Mutational analysis of a nanobody designed against a Synechococcus secreted protein

The surface covered by this nanobody is formed by several β-strands and their adjoining loops, where aromatic and aliphatic side chains lie among polar ones. It belongs to a putative conserved secreted protein from an unclassified Synechococcus, and the sequence used may represent a single domain. All structures and effects on binding described here are inferred by computation, and none has been observed experimentally.

Target sequence: MLALLASALVSLGEQDAWTNCLYNNKSIACRRQFLCTEAPCGVFKLEWIDGLSDVFTLQRPGVAKNVGFYSDSRGGEWMLRGYAGSFALKNLQNHNTIIFAMTLSQCRTSGLSDLCE

Starting nanobody: QVQLVESGGGSVQAGGSLRLSCAASGNILDGFAVGWFRQAPGKEREGVAALIPFIESPYYADSVKGRFTVSLDNAKNTVYLQMNSLKPEDTALYYCAAARKFPPDGMLRPEDYAYWGQGTQVTVSA

Here is the predicted structure of the unmutated complex.
Amino acid sequence: MLALLASALVSLGEQDAWTNCLYNNKSIACRRQFLCTEAPCGVFKLEWIDGLSDVFTLQRPGVAKNVGFYSDSRGGEWMLRGYAGSFALKNLQNHNTIIFAMTLSQCRTSGLSDLCE
Amino acid sequence: QVQLVESGGGSVQAGGSLRLSCAASGNILDGFAVGWFRQAPGKEREGVAALIPFIESPYYADSVKGRFTVSLDNAKNTVYLQMNSLKPEDTALYYCAAARKFPPDGMLRPEDYAYWGQGTQVTVSA
């Protein structure tokens, strides 16, 4: 049972391409890696072209339909909001911001598929 | 449908200030990127300033940084462009625009905006 679940955790988004992203309104390439076997996925890695990365884990859904609250691997708390395949993360402690986007087709097969529309 | 109405344009001498308003119908503060664009005679429309209300982090064209400020009034569902230290090259028809999708490299790209106001003229005399 657990061994099958572990092998089934291969990421849906392992083939996500590098795209332009904004970190604090500055351009930098990033990519997403979803760490679940099925959508919706509450755990994703955001990797930056400079080699840094972080893992975001859903803690609770937002009151608004297109919002979720995530923690990063260092105790940061973030609000994620999605619109039509584009996404904004706002750190609730230090106000850092991240914007990334997928095509609508990519979004619908991603771990964020419930936030694409 | 989102409707956008600009106001506050006019004529001013160089060094002066104007404040443009973009009053929006609907709930633009919940789901849109909002941008200010301008078009001078004989030139292409260019992005001036933009923000996403959710994150409140503004983005500016290099030519206006430090002189223009985009801001938001949630209670009035209105976005403002404060224009200070105006120069004759700021003379243009200014547009408010809104986009449902905000791709990271397109905050000031007119082609990414779907909803447009009618424009308000700003004229800066030497």
């Amino acid at each position: 049972m657990l061994a099958l679940l572990a092998s089934a955790l291969v990421s849906l988004g392992e083939q996500d391409a590098w795209t332009n992203c904004l970190y604090n309104n500055k351009s930098i390439a990033c990519r997403r890696q979803f760490l679940c076997t099925e959508a919706p996925c509450g755990v994703f890695k955001l990797e930056w072209i400079d080699g840094l990365s972080d893992v975001f884990t859903l803690q609770r859904p937002g009151v608004a339909k297109n919002v979720g609250f995530y923690s990063d691997s260092r105790g940061g708390e973030w609000m994620l909001r999605g619109y039509a395949g584009s996404f904004a993360l706002k750190n609730l402690q230090n106000h850092n911001t991240i914007i990334f986007a997928m095509t609508l087709s990519q979004c619908r097969t991603s771990g964020l598929s419930d936030l694409c529309e | 449908q989102v409707q956008l109405v600009e106001s506050g344009g006019g004529s001013v001498q160089a060094g002066g200030s104007l404040r443009l308003s973009c009053a929006a119908s609907g709930n633009i503060l919940d789901g849109f990127a909002v941008g200010w664009f301008r078009q001078a005679p004989g030139k292409e429309r260019e992005g001036v300033a933009a923000l996403i209300p959710f994150i409140e982090s503004p983005y500016y064209a290099d030519s206006v940084k430090g002189r223009f400020t985009v801001s938001l009034d949630n209670a009035k569902n209105t976005v403002y462009l404060q224009m200070n230290s105006l120069k004759p090259e700021d003379t243009a028809l200014y547009y408010c625009a809104a986009a449902r999708k905000f791709p990271p490299d397109g905050m000031l790209r007119p082609e990414d905006y779907a909803y447009w106001g009618q424009g308000t003229q700003v004229t800066v005399s030497a």

Residues are numbered sequentially along each chain, without an antibody numbering scheme. In the starting model, Asp30 of the binder's CDR1 forms a salt bridge with target Arg81. CDR2 lays Ile52, Phe54 and Ile55 across the strands, while CDR3 contributes Phe102 and Pro104. Each mutant is compared with the parent, meaning the best design up to that point.

1. The predicted consequence of K101F/F102Y is weakened binding. In the parent, binder Lys101 only grazes the target, whereas Phe102 rests against target Tyr83, Ser86, Phe87 and Ala88. The mutant cannot be placed reliably on the target, so its contacts offer no explanation. Either the new ring at 101 or the added hydroxyl at 102 could be responsible, and the starting design remains the parent.

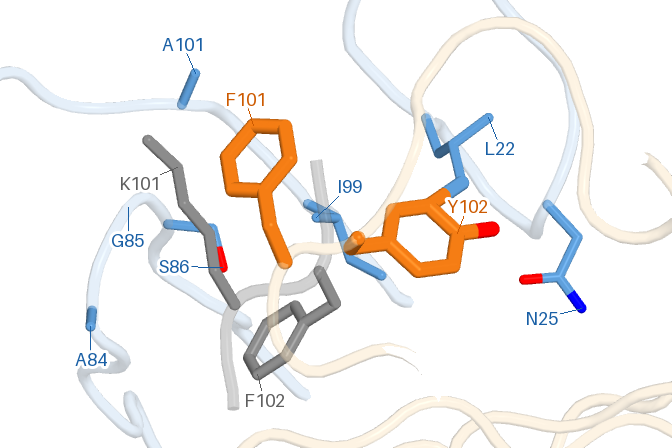
K101F/F102Y near target Ala84, Gly85, Ser86 and Ile99, with old side chains in gray, new ones in orange and target residues in blue. These views use one predicted model apiece and draw its polar contacts as dashes; the description keeps to bonds found in a majority of the models.

2. If G31D/F102I is engineered into this binder, the target is predicted to find it a far tighter partner. Binder Gly31 scarcely reached target Tyr83, but Asp31 forms a salt bridge with target Arg81 and a hydrogen bond with Asn66. Ile102 gives up the broader contacts of the phenylalanine ring and settles against target Tyr83 and Ile99. The binder also shifts, gaining backbone hydrogen bonds to target Lys90 and Ala84 and losing one to Asn25. Charge pairing and a compact hydrophobic side chain may both help, although their contributions cannot be separated. This mutant becomes the parent.

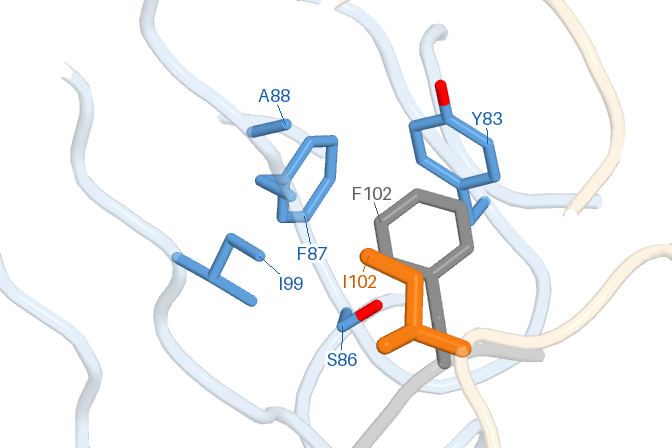
F102I with target Tyr83, Ser86, Phe87, Ala88 and Ile99.

3. If the binder undergoes I55L, its complex with the target is expected to form about as readily. Leucine keeps the contacts of this CDR2 position with target Thr97 and Ile99 and adds one with Ala88. The site appears to accept either isomer, and the extra contact brings no evident benefit. Ile55 is retained.

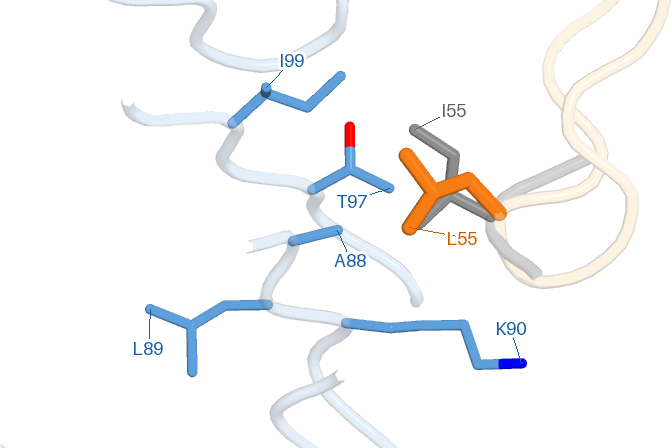
I55L with target Ala88, Lys90, Thr97 and Ile99.

4. The computed binding verdict on S57R/Y59F/K101R is an improvement. In CDR2, Ser57 hardly met the target, whereas Arg57 lies along target Asn24 and Asn25 and hydrogen-bonds to Asn24, Thr97 and the backbone of His95. Phe59 exchanges the tyrosine's hydrogen bond with target Asn25 for packing against Leu22 and Asn25. In CDR3, Lys101 simply leaned on target Ala84, while Arg101 bonds to the backbone of Ala84, Gly85 and Met102, as suits a guanidinium group with several donors. Binder Asp30 loses its salt bridge with target Arg81. All three mutations are carried forward, with the credit unassigned among them.

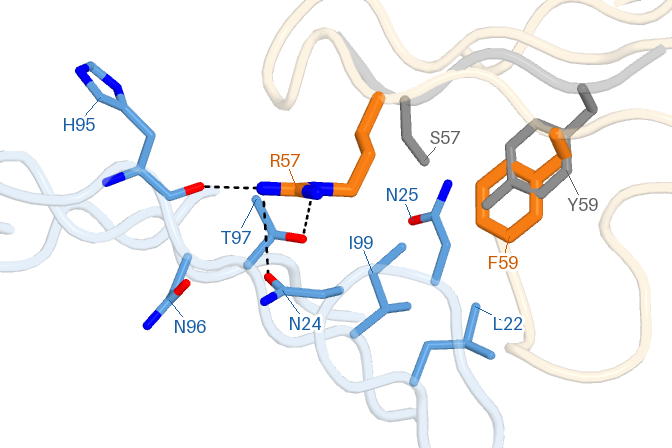
S57R/Y59F with target Leu22, Asn24, Asn25, His95 and Thr97.

5. The predicted consequence of R57K is essentially preserved binding. Lysine keeps the packing and backbone hydrogen bond with target Asn25 but lacks the arginine's bonds to Asn24, His95 and Thr97. Those bonds therefore seem to contribute less than the model's appearance suggests, and a long, basic side chain may be sufficient. The parent keeps Arg57.

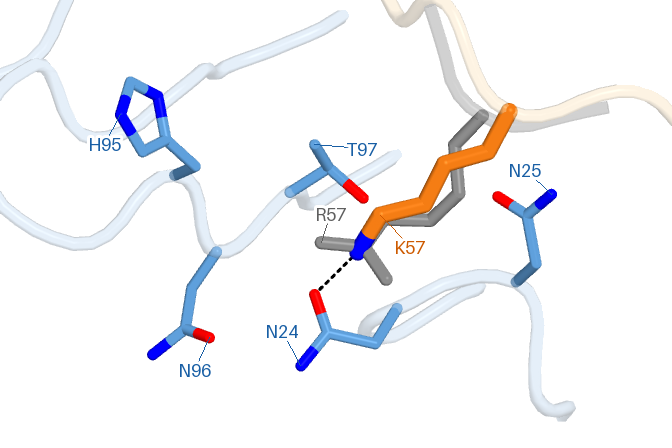
R57K with target Asn24, Asn25, His95 and Thr97.

6. With R101H engineered into the binder, the target is expected to find it a much looser partner. The parent's Arg101 hydrogen-bonds to the backbone of target Ala84, Gly85 and Met102, and without it no dependable binding arrangement emerges. Histidine is shorter and usually uncharged, so it probably cannot bridge these loops in the same way. Arg101 stays.

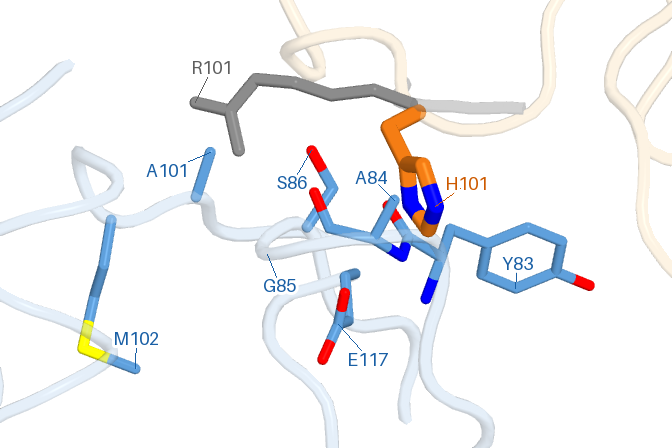
R101H laid onto the parent's pose, near target Ala84, Gly85 and Met102.

7. If the binder undergoes I55M/F59L/R100W, the complex is predicted to form far less readily. The mutations alter Ile55, which lies against target Thr97 and Ile99, remove the Phe59 ring from target Leu22 and Asn25, and put a bulky indole where Arg100 only skirted target Tyr83, Ala84 and Glu117. The mutant's placement is too uncertain to show which change matters, and none is kept.

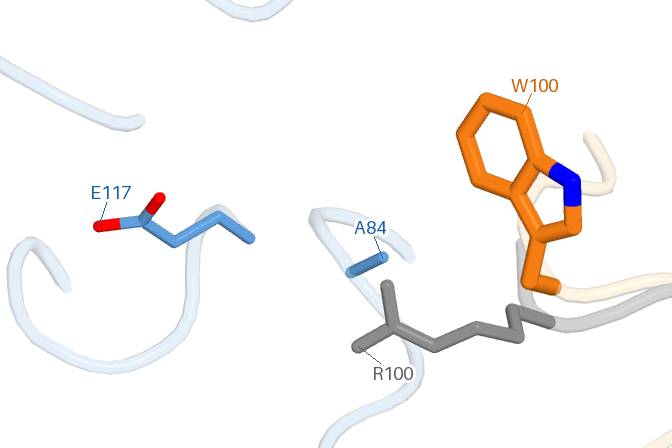
R100W laid onto the parent's pose, beside target Ala84 and Glu117.

8. For D31E/I102M, the computed verdict is greatly worsened binding. Both mutations look conservative, yet the model no longer settles on a credible complex. A longer acid may be misaligned with target Asn66 and Arg81, which Asp31 engages, and a flexible methionine may fit against target Tyr83 less well than the branched Ile102. Neither possibility is tested alone, and the parent stands.

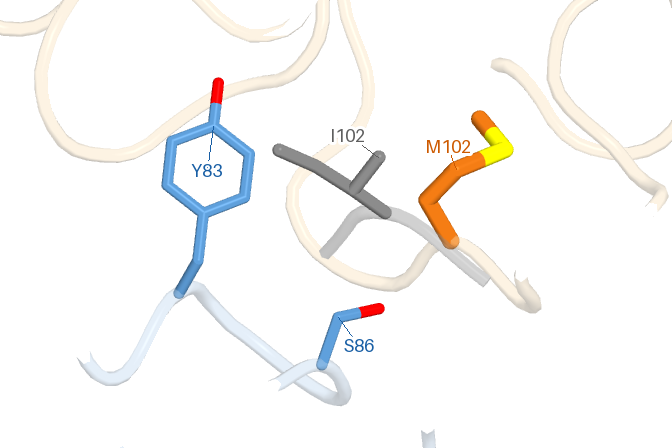
I102M with target Tyr83 and Ser86.

9. The predicted consequence of P104V is strengthened binding. Pro104 in CDR3 contacts target Asn20, Cys21, Leu22, Ile99 and Phe100. Valine instead packs against target Ala101 and makes a backbone hydrogen bond to Asn20, while neighbouring binder Asp105 loses its own bond to that residue. Replacing proline frees a backbone amide and relaxes the loop, which may explain a gain that comes with less extensive packing. This mutant becomes the parent.

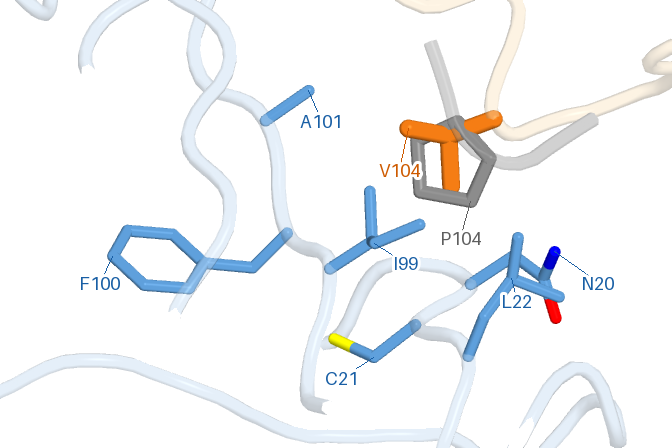
P104V with target Asn20, Leu22, Ile99, Phe100 and Ala101.

10. If F54Y/I55P is introduced, the target is expected to find the binder a far looser partner. In the parent, Phe54 sits among target Met79, Arg81, Ala88 and Lys90 and makes a backbone hydrogen bond to Lys90, with Ile55 covering target Thr97 and Ile99. The mutant yields no trustworthy pose. The hydroxyl may be hard to accommodate, or proline may distort CDR2. Both mutations are discarded.

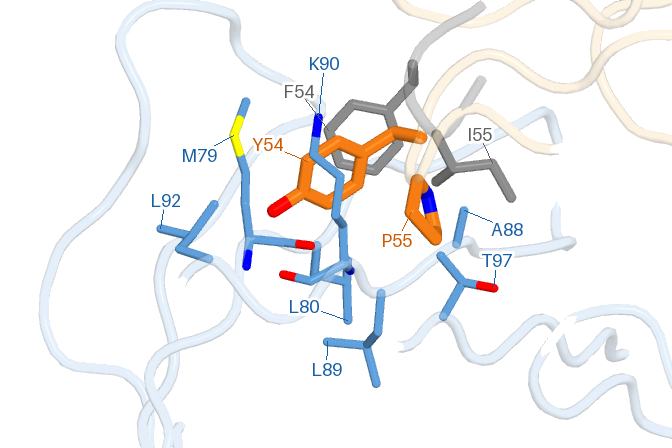
F54Y/I55P laid onto the parent's pose, near target Met79, Ala88, Lys90 and Thr97.

11. Should the binder undergo F32K/R57P/D105L, its complex is predicted to form much less readily. Lys32 makes no stable target contact where Phe32 brushed Tyr83. Pro57 surrenders the arginine's network and only grazes target His95, while Leu105 gains packing against target Asn20. The binder moves, and its unmutated Asp31 loses both target Asn66 and Arg81. New backbone hydrogen bonds to target Tyr83 and Lys90 apparently fail to compensate. No single mutation can be blamed, and the parent is unchanged.

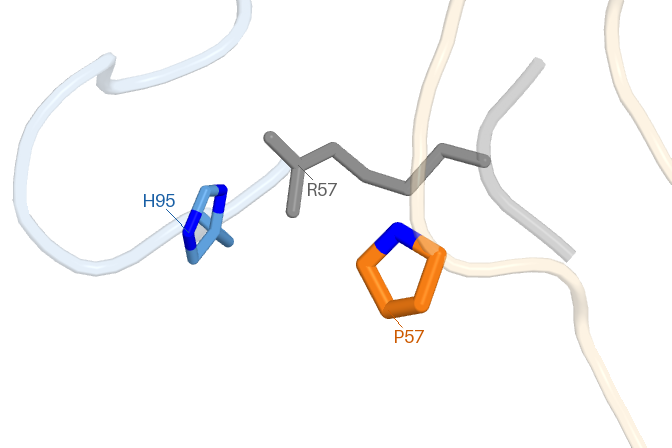
R57P near target His95, with the old binder laid onto the new pose.

12. The computed verdict on P58K is that binding holds about steady. This CDR2 position hydrogen-bonds to target Asn25 through its backbone, which lysine does just as proline did, so the side chain probably matters little. Nearby, binder Ile52 loses contact with target Tyr83 and Ile99, and binder Phe54 picks up Tyr83. Pro58 is retained.

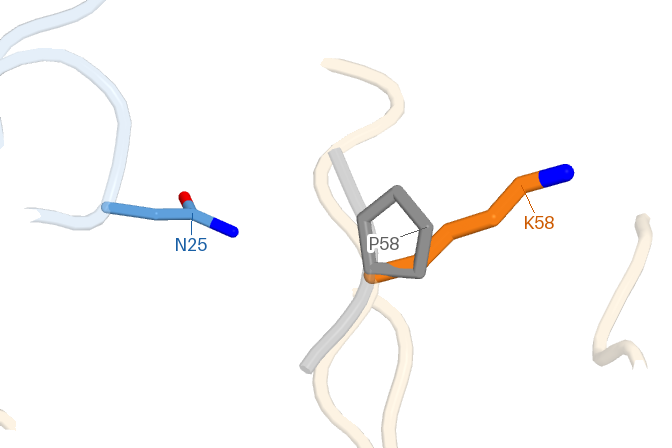
P58K beside target Asn25.

13. The predicted consequence of D30E/F59Y/R101E is greatly weakened binding. Glu30 keeps the backbone hydrogen bond to target Tyr83 and adds a salt bridge with Arg81. Tyr59 recovers a hydrogen bond to target Asn25 but leaves Leu22, and binder residues 57 and 58 lose their backbone bonds to Asn25. Glu101 merely rests on target Ala84, without the arginine's bonds to the Ala84 and Met102 backbone. Because a carboxylate cannot donate to carbonyl oxygens, the charge reversal is a plausible cause, though it is not isolated here. The parent stands.

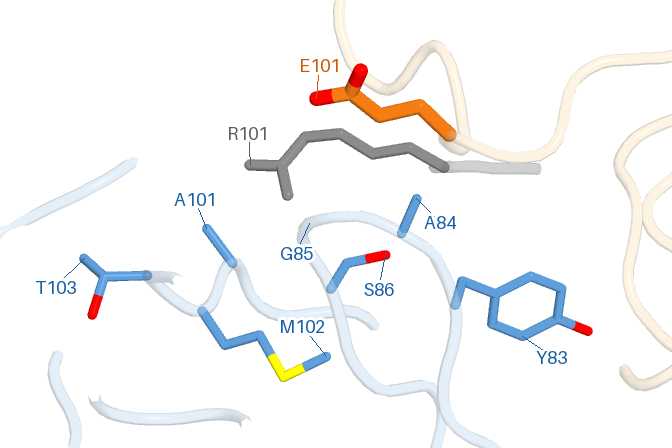
R101E with target Ala84, Gly85 and Met102.

14. Engineering F54D/R101H into the binder is expected to give the target a much looser partner, and no reliable complex is obtained. Aspartate removes the ring that lay against target Met79, Ala88 and the side chains of Arg81 and Lys90, while histidine replaces the arginine bonded to the target's loop backbone. R101H alone was very damaging in an earlier parent, so the separate cost of F54D is unknown. Neither is kept.

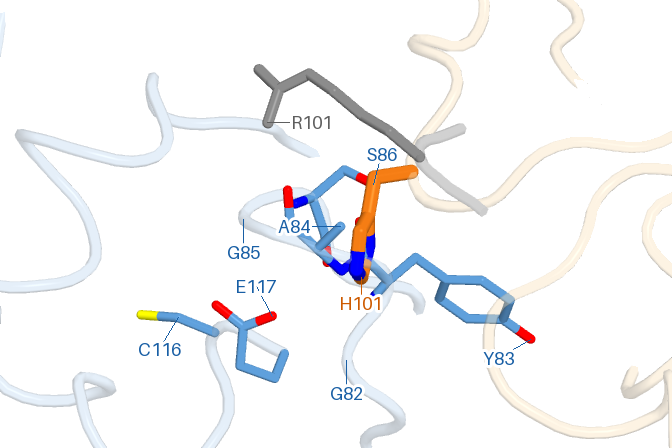
R101H laid onto the parent's pose, near target Tyr83, Ala84, Gly85 and Glu117.

15. If the binder undergoes F54Y alone, the complex is predicted to form far less readily. A single added hydroxyl leaves the binder without a dependable pose. The site bounded by target Met79, Arg81, Ala88 and Lys90 may lack room or a bonding partner for a polar group at the ring's tip. This mutation would also suffice to account for mutant 10, leaving the effect of I55P unresolved. Phe54 stays.

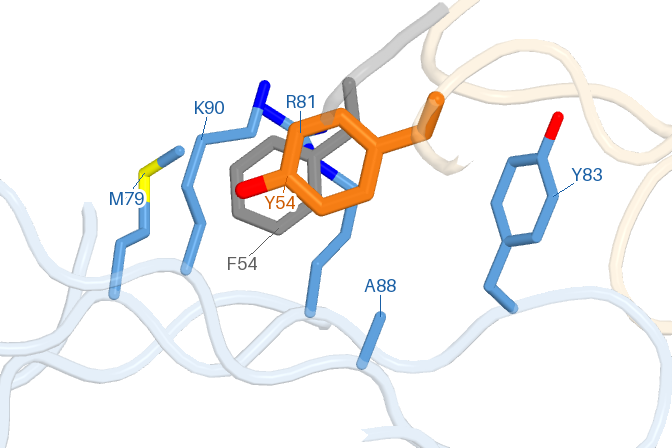
F54Y with target Met79, Arg81, Tyr83, Ala88 and Lys90.

16. The computed binding verdict on I102S is a large deterioration. Ile102 packs against target Tyr83 and Ile99 and makes a backbone hydrogen bond to Ser86, whereas serine only skims target Ala84 and Ser86. In CDR2, Ile52 loses target Ile99 and Arg57 loses target Asn24. A small polar residue probably leaves this hydrophobic patch poorly covered, and Ile102 is retained.

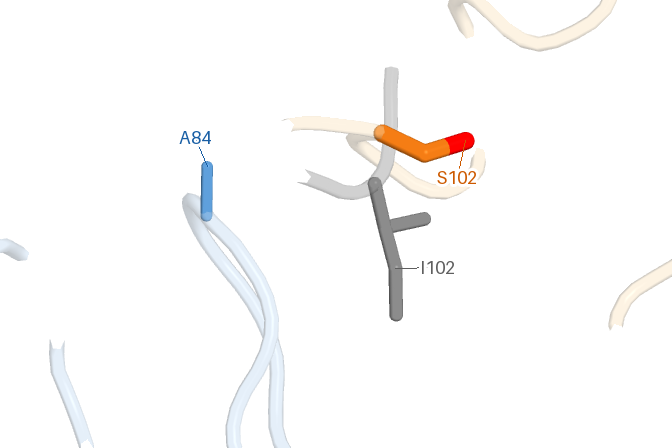
I102S near target Ala84, with the old binder laid onto the new pose.

The best design overall is mutant 9, which carries G31D/S57R/Y59F/K101R/F102I/P104V. Its interface is modelled with confidence, and it is predicted to bind far better than the starting nanobody.

Final nanobody: QVQLVESGGGSVQAGGSLRLSCAASGNILDDFAVGWFRQAPGKEREGVAALIPFIERPFYADSVKGRFTVSLDNAKNTVYLQMNSLKPEDTALYYCAAARRIPVDGMLRPEDYAYWGQGTQVTVSA

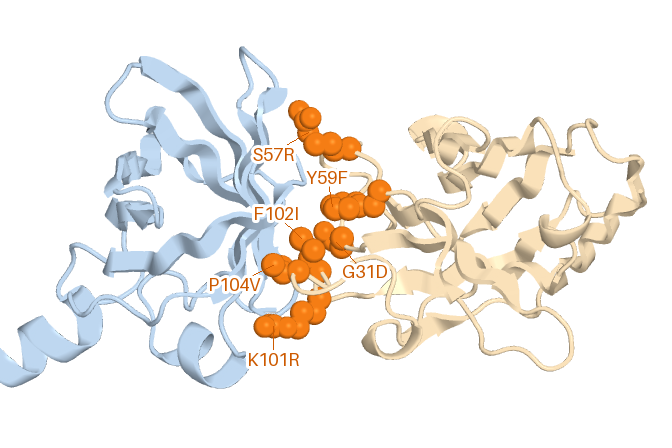
The whole final complex, with the target in pale blue, the binder in pale orange and the side chains that differ from the start as orange spheres.

The predictions favor a binder that covers the target's strands with hydrophobic side chains and meets the surrounding loops with hydrogen bonds. Single mutations give the clearest preferences: phenylalanine at binder position 54 against target Met79 and Ala88, isoleucine at 102 against target Tyr83 and Ile99, arginine at 101 reaching the backbone of target Ala84 and Met102, and valine in place of proline at 104 near target Asn20. Aspartate at 31, facing target Asn66 and Arg81, and phenylalanine at 59, against target Leu22, are supported only in combination with other changes. There is latitude in CDR2, where position 55 accepts isoleucine or leucine, 57 arginine or lysine, and 58 proline or lysine. The models argue most directly against tyrosine at 54, histidine at 101 and serine at 102. Less certainly, they also discourage an acid at 101 and combinations that pull Asp31 away from target Arg81.